# Reshaping a nanobody against an archaeal HTH iclR-type protein

The target, an archaeal HTH iclR-type domain-containing protein: MHKAKKADEEKIKAIKKALKSRPDGLWIRELARASGLDKSTVSRYMSSYLASETQQEFLGRNKIIRLK

The starting nanobody: QVQLVESGGGLVQPGGSLRLSCAASGSISSINYTGWYRQAPGKQRELVAHIIGRFFTRYADSVKGRFTISRDNAKNTVYLQMNSLKPEDTAVYYCNEADSDEVGADGPPRGGETSWGQGTQVTVSS

Predicted complex (target, then binder):
């Protein structure tokens, strides 16, 4: 049986720090660069652990994100 | 490819309000950036506010707290609500639309295609 994945608190902290630095919003590629995480990891956290704390909007193939 | 029509300008007293509209038509399927710029006589055109999608807004420091940008996707129209107007806000106001994947700190993303309207005059005078 595979154990369910848990949020890595250091990844959450890095993502939130980047979002706080740009309160008007960040594109997901900018967020990945600023947090030091790959885009797939950031995308997974945005759709799960941080979904309720963020406002997100898809625009074509890209996504813009900010803290609520 | 995109036609933009600005409206809503006029003459108003200091402290008054105006609502500008930027209505888009034509090839609009990929537009995700709309910016309002202004140009006073003898000055360079400057960004006033922009909106990305429906919710992601940015304002020039000189207008924060007084101006609000919003988008009505059903009407393909972006509004600029201007409250507490000052003589310094006197300018021709232009809307600009672009297709963009990234937001720059000071304007539309470099790779975005851009279109401008003809402008609408705002005059704030007692």
């Amino acid at each position: 049986m595979h154990k369910a994945k848990k949020a890595d608190e250091e990844k959450i902290k890095a993502i939130k720090k980047a979002l706080k630095s740009r309160p008007d919003g960040l594109w997901i590629r900018e967020l990945a660069r600023a947090s030091g995480l790959d885009k797939s990891t950031v995308s997974r956290y945005m759709s799960s652990y941080l979904a309720s704390e963020t406002q997100q909007e898809f625009l074509g193939r890209n996504k813009i994100i900010r803290l609520k | 490819q995109v036609q933009l029509v600005e409206s809503g300008g006029g003459l108003v007293q200091p402290g008054g309000s105006l609502r500008l509209s930027c209505a888009a038509s034509g090839s609009i399927s990929s537009i995700n950036y709309t910016g309002w710029y202004r140009q006073a006589p003898g000055k360079q055109r400057e960004l006033v506010a922009h909106i990305i999608g429906r919710f992601f807004t940015r304002y020039a420091d000189s207008v924060k707290g007084r101006f609000t940008i919003s988008r009505d996707n059903a009407k393909n129209t972006v509004y600029l609500q201007m409250n507490s107007l000052k003589p310094e806000d006197t300018a021709v106001y232009y809307c600009n639309e672009a297709d963009s994947d990234e937001v720059g700190a000071d304007g539309p993303p470099r790779g975005g295609e851009t279109s401008w309207g003809q402008g609408t005059q705002v005059t704030v005078s007692s």

The site spans the target's loop residues Arg22, Asp24 to Trp27 and Gly60, its helical Glu30, and its strand residues Gln55, Glu57, Leu59 and Ile64 to Arg66. The nanobody initially approaches mainly through CDR2. Numbering is sequential along each chain, without an antibody scheme.

All structures and binding outcomes here are computed, not measured. Each variant carries substitutions in the nanobody and is compared with the reference, the best design so far.

## CDR2 against the loop and strands

Phe56 rests against the target's Gly25, Gln55, Glu57, Ile64, Ile65 and Arg66. Is Phe56Ile beneficial, detrimental or neutral?

Prediction: Detrimental. The variant has no reliable docked position. Isoleucine is still hydrophobic, but it branches right beside the backbone, a shape that may fit poorly here.

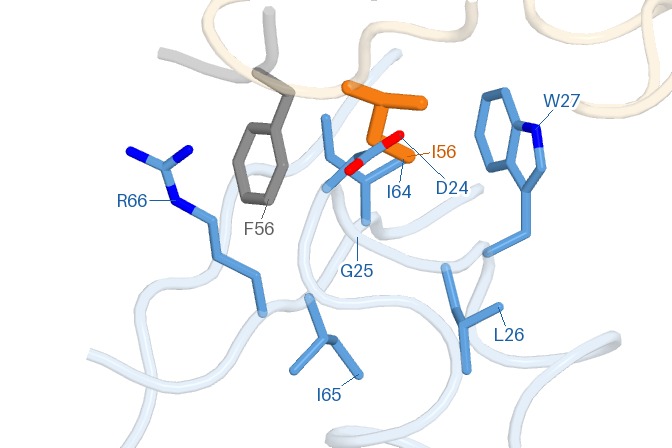
Phe56Ile, with the old side chain gray, the new one orange, and target residues including Gly25, Trp27 and Ile64 blue. Throughout, dashed lines are the polar contacts of just the one model drawn; the discussion ignores those that don't recur across predictions.

Ile52 lies against the target's Trp27 and Ile64, while Arg54 makes a backbone hydrogen bond to the target's Glu57. How do Ile52Phe and Arg54Glu together change binding?

Prediction: They erode it. No convincing complex forms. Placing a negative charge beside the target's Glu57 is a plausible cause, though the two effects cannot be separated here.

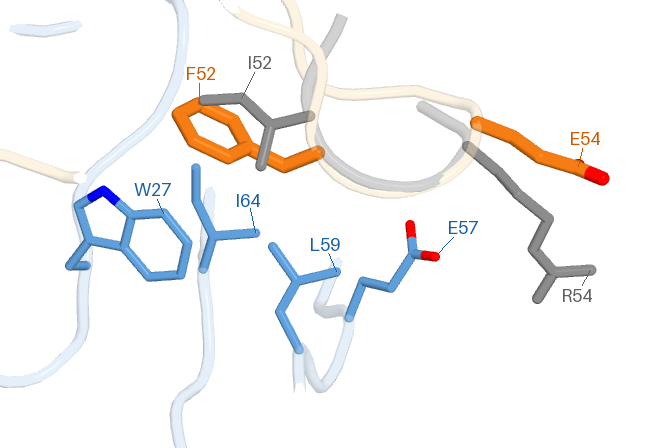
Ile52Phe and Arg54Glu with the target's Trp27, Glu57, Leu59 and Ile64.

Gly53 grazes the target's Glu57 and Leu59, and Glu102 in CDR3 has no stable contact. How does Gly53Ala with Glu102Trp compare with the reference?

Prediction: It probably underperforms. Its placement is uncertain. Even a methyl group might crowd position 53, but the bulky tryptophan could also be responsible.

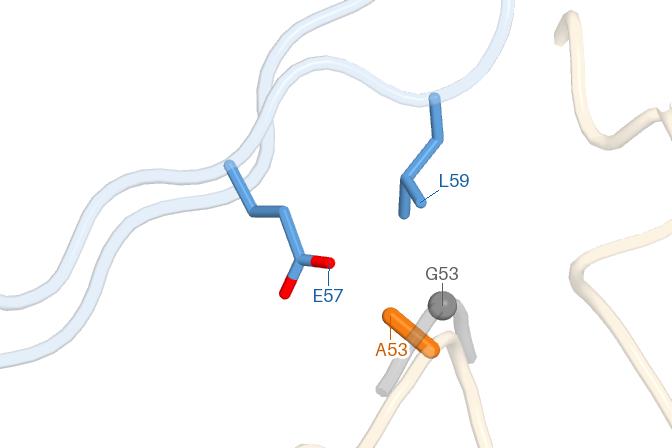
Gly53Ala beside the target's Glu57 and Leu59.

Phe56 still spans the target's Gly25 and strand residues. Would Phe56Leu be a gain or a loss?

Prediction: A large gain, and this variant becomes the reference. The nanobody shifts, settling Leu56 against the target's Gly25, Leu26, Trp27 and Ile64. Phe55 picks up the target's Ile64 and Ile65, and Arg54 now leans on the target's Glu57.

The shift costs Ile52's contact with the target's Ile64, Phe55's backbone hydrogen bond to the target's Arg66, and Arg58's salt bridge with the target's Asp24. Since isoleucine fares worse here, shape seems decisive: leucine branches farther out and may nestle better into this hydrophobic patch.

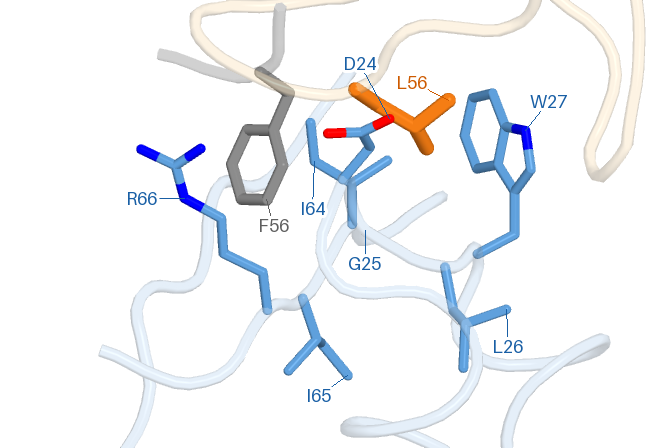
Phe56Leu among the target's Gly25, Leu26, Trp27 and Ile64.

## The middle of CDR2 and neighbouring CDR3

Gly53 now brushes the target's Glu57, Leu59 and Ile64, while Ser100 makes no lasting contact. Do Gly53Asn and Ser100Leu help or hurt?

Prediction: They hurt badly. The variant finds no dependable pose. Both replacements of Gly53 accompany losses, suggesting tight space or a backbone bend that needs glycine, although neither is tested alone.

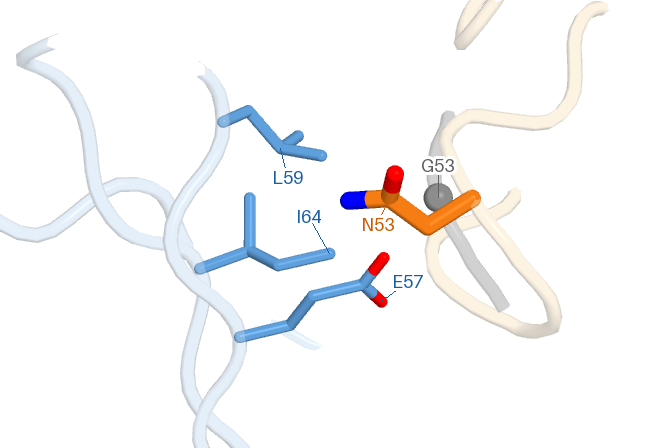
Gly53Asn overlaid on the reference pose, near the target's Glu57, Leu59 and Ile64.

Arg54 leans on the target's Glu57 and makes a backbone hydrogen bond to it, while Gly104 skims the target's Trp27. Would I regret ordering Arg54Lys with Gly104Phe?

Prediction: Not really; binding is about the same, and the reference stays. Lys54 keeps both interactions, probably because it too is long and positive. Phe104 still only skims the tryptophan.

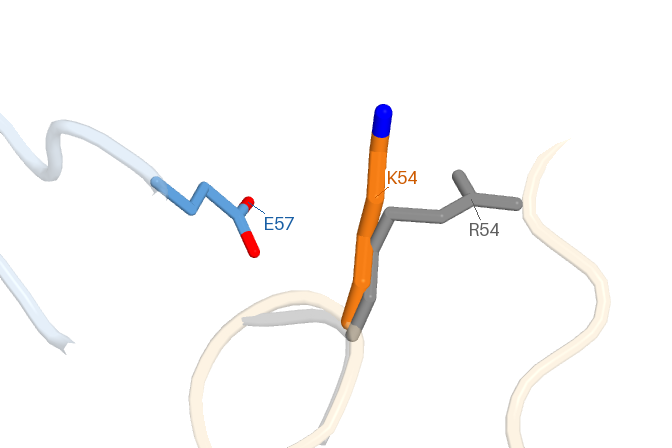
Arg54Lys beside the target's Glu57.

Phe55 covers the target's Gly25, Gln55, Ile64, Ile65 and Arg66, and Gly104 lightly touches the target's Trp27. Is Phe55Gln with Gly104Lys beneficial, detrimental or neutral?

Prediction: Strongly detrimental. No reliable binding pose remains. Trading a well-packed ring for a polar amide is the likelier cause, but the added lysine may contribute.

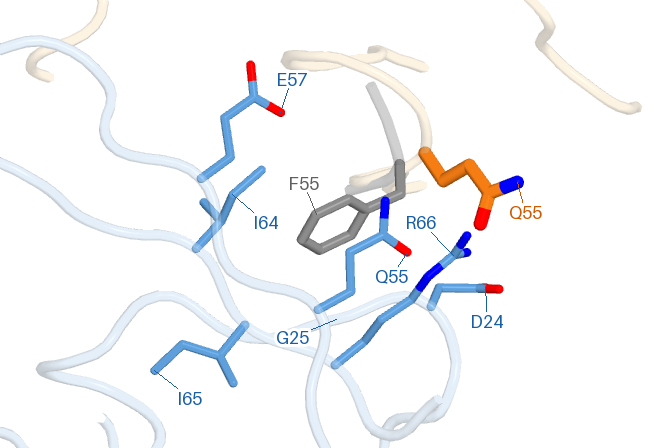
Phe55Gln overlaid on the reference pose, with the target's Gly25, Gln55, Ile64, Ile65 and Arg66.

Phe55 occupies that same patch, and the nanobody's Thr57 hydrogen-bonds to the target's Asp24. How do Phe55Trp and Thr57Ser change binding?

Prediction: They weaken it. Trp55 keeps the strand contacts and adds packing and a hydrogen bond with the target's Glu57, but leaves the target's Gly25. Ser57 hardly reaches the target's Asp24, and Leu56 loses the target's Trp27. The new bond apparently cannot offset a looser hold on the target's loop, whichever substitution causes it.

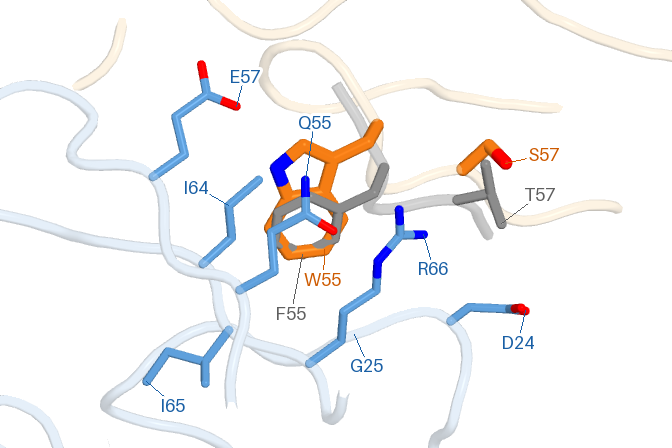
Phe55Trp and Thr57Ser with the target's Asp24, Gly25, Glu57 and Ile64.

## CDR3 and CDR1 at the rim

Asp106 in CDR3 has no steady partner on the target. How does Asp106Gly compare with the reference?

Prediction: It probably matches it and is not kept. Gly106 makes only glancing contact with the target's Trp27 and Glu30, presumably too little to matter.

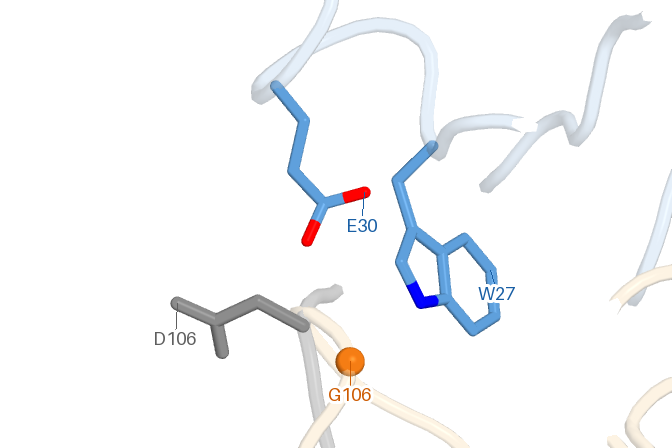
Asp106Gly near the target's Trp27 and Glu30.

Would Asp106Thr, replacing the same unengaged aspartate, be a gain or a loss?

Prediction: Neither. Thr106 also finds no lasting contact. With aspartate, glycine and threonine faring alike, this position appears to contribute little.

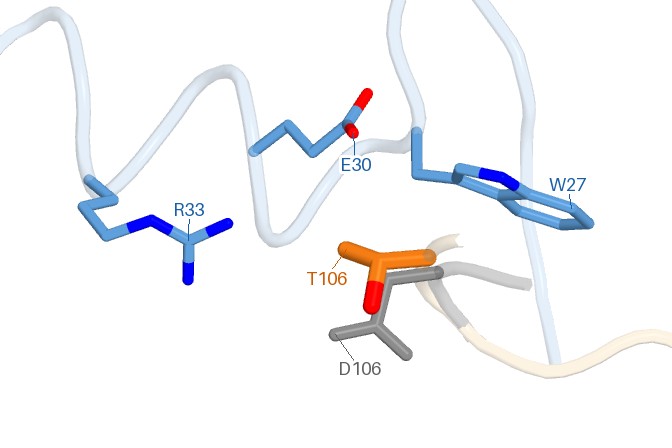
Asp106Thr with the target's Trp27, Glu30 and Arg33.

Asn32 in CDR1 sits against the target's Leu59. Does Asn32Tyr help or hurt?

Prediction: Neither, so the asparagine stays. Tyr32 rests on the same leucine without gaining another partner, which suggests room for a ring but little reward.

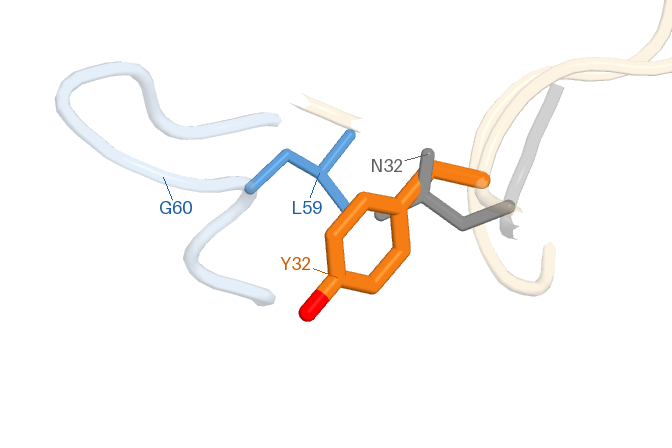
Asn32Tyr beside the target's Leu59 and Gly60.

## CDR2 around the target's Trp27, Glu57 and Asp24

Ile52 lies against the target's Trp27, while Glu113 in CDR3 has no stable contact. Would I regret ordering Ile52Phe with Glu113Lys?

Prediction: No, binding improves, and both substitutions join Leu56 in the new reference. Phe52 meets the same tryptophan, and Lys113 remains unengaged. An aromatic ring may suit the broad indole better than isoleucine does, but the contact partners are unchanged and an indirect effect of the charge reversal is possible.

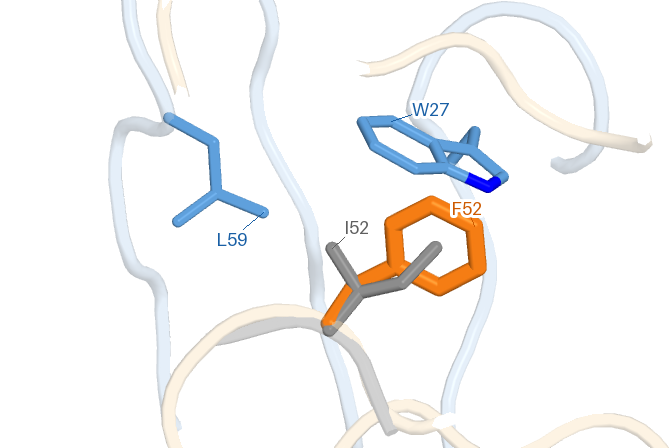
Ile52Phe with the target's Trp27 and Leu59.

Arg54 retains its packing and backbone hydrogen bond with the target's Glu57. Is Arg54Glu alone beneficial, detrimental or neutral?

Prediction: Strongly detrimental. The variant cannot be placed with confidence. A backbone bond need not depend on the side chain, so repulsion between the two glutamates is the likely problem. That fits the tolerance of lysine and may explain the earlier loss when Arg54Glu accompanies Ile52Phe.

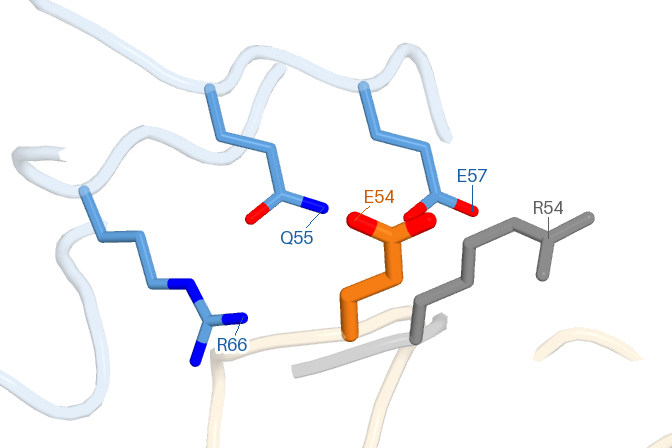
Arg54Glu overlaid on the reference pose, near the target's Gln55, Glu57 and Arg66.

Phe52 rests on the target's Trp27, and Thr57 hydrogen-bonds to the target's Asp24. How do Phe52Ile and Thr57Ile change binding?

Prediction: They erode it sharply. Ile52 still contacts the tryptophan, but Ile57 has no hydroxyl and scarcely touches the aspartate. Arg58 gains packing against the target's Arg22. Isoleucine at 52 is workable in earlier references, so the missing hydrogen bond probably matters, perhaps along with the lost ring.

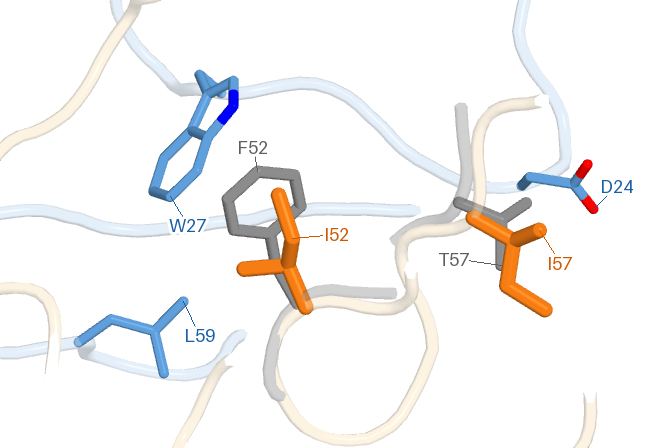
Phe52Ile and Thr57Ile with the target's Asp24, Trp27 and Leu59.

Leu56 nestles against the target's Gly25, Leu26, Trp27 and Ile64. Arg58, though close to the target's positive Arg22, hydrogen-bonds to the target's Gly25 backbone and forms a salt bridge with the target's Glu30. How does Leu56Gln with Arg58Asp compare with the reference?

Prediction: It probably underperforms by a wide margin. No trustworthy complex emerges. Glutamine brings a polar group to a hydrophobic patch, and aspartate would face its own charge in the target's Glu30. Either could be enough.

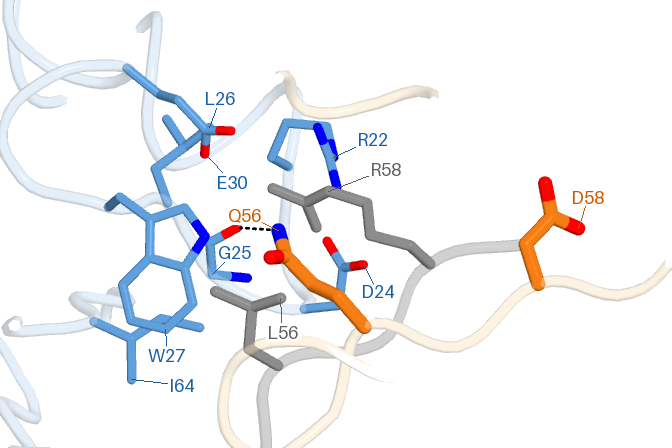
Leu56Gln and Arg58Asp among the target's Arg22, Gly25, Trp27, Glu30 and Ile64.

Arg54 engages the target's Glu57, and Leu56 fills the patch by the target's Trp27 and Ile64. Would Arg54His with Leu56Gln be a gain or a loss?

Prediction: A large loss. The pose is again uncertain. Glutamine at 56 is common to both of these poor variants, making it a suspect, though the shorter, mostly uncharged histidine may also suit the target's Glu57 poorly.

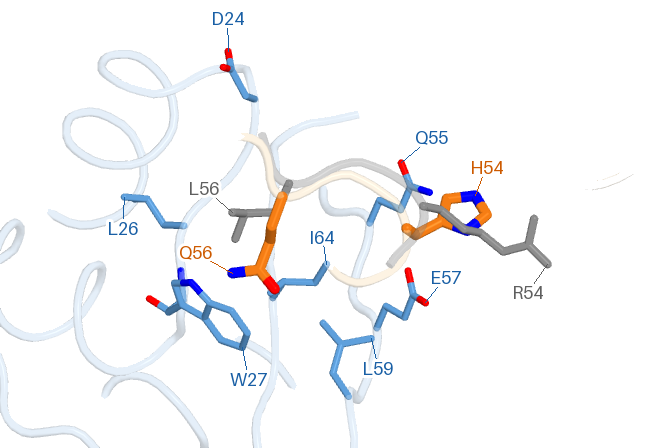
Arg54His and Leu56Gln overlaid on the reference pose, with the target's Leu26, Trp27, Glu57 and Ile64.

## The whole interface

The best design carries Ile52Phe, Phe56Leu and Glu113Lys. It is predicted to bind far better than the start, with moderate confidence in its modelled interface.

Its sequence: QVQLVESGGGLVQPGGSLRLSCAASGSISSINYTGWYRQAPGKQRELVAHIFGRFLTRYADSVKGRFTISRDNAKNTVYLQMNSLKPEDTAVYYCNEADSDEVGADGPPRGGKTSWGQGTQVTVSS

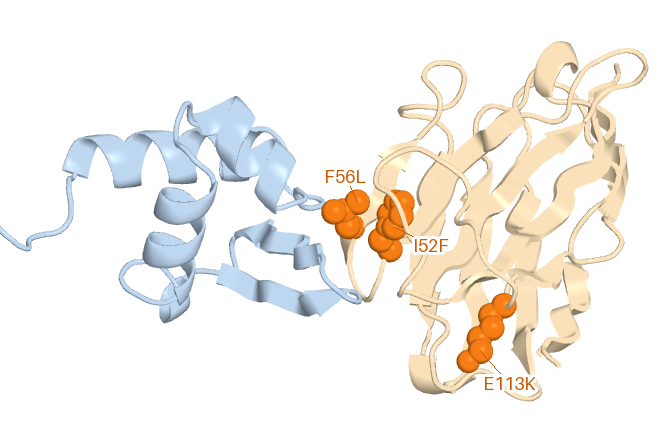
The final complex, with the target pale blue, the nanobody pale orange, and side chains that differ from the start as orange spheres.

## What this target wants

The predictions favor an interface carried by CDR2 around a hydrophobic centre. Leucine at 56, against the target's Gly25, Leu26, Trp27 and Ile64, is the best-supported choice, ahead of phenylalanine and isoleucine. Phe55 covers the neighbouring strand residues, while Phe52, supported less directly, joins CDR3's Val103 on the target's Trp27.

Around that centre, the predictions favor partners for the target's acidic residues: arginine or lysine at 54 beside Glu57, threonine at 57 for Asp24, and arginine at 58 for Glu30. Binder positions 32 and 106 appear tolerant but offer no gain with the residues tried.

The clearest things to avoid are glutamate at 54 and isoleucine at 56. Paired substitutions also argue, less firmly, against enlarging Gly53, placing glutamine at 55 or 56, using tryptophan at 55, replacing Thr57, or making position 58 acidic.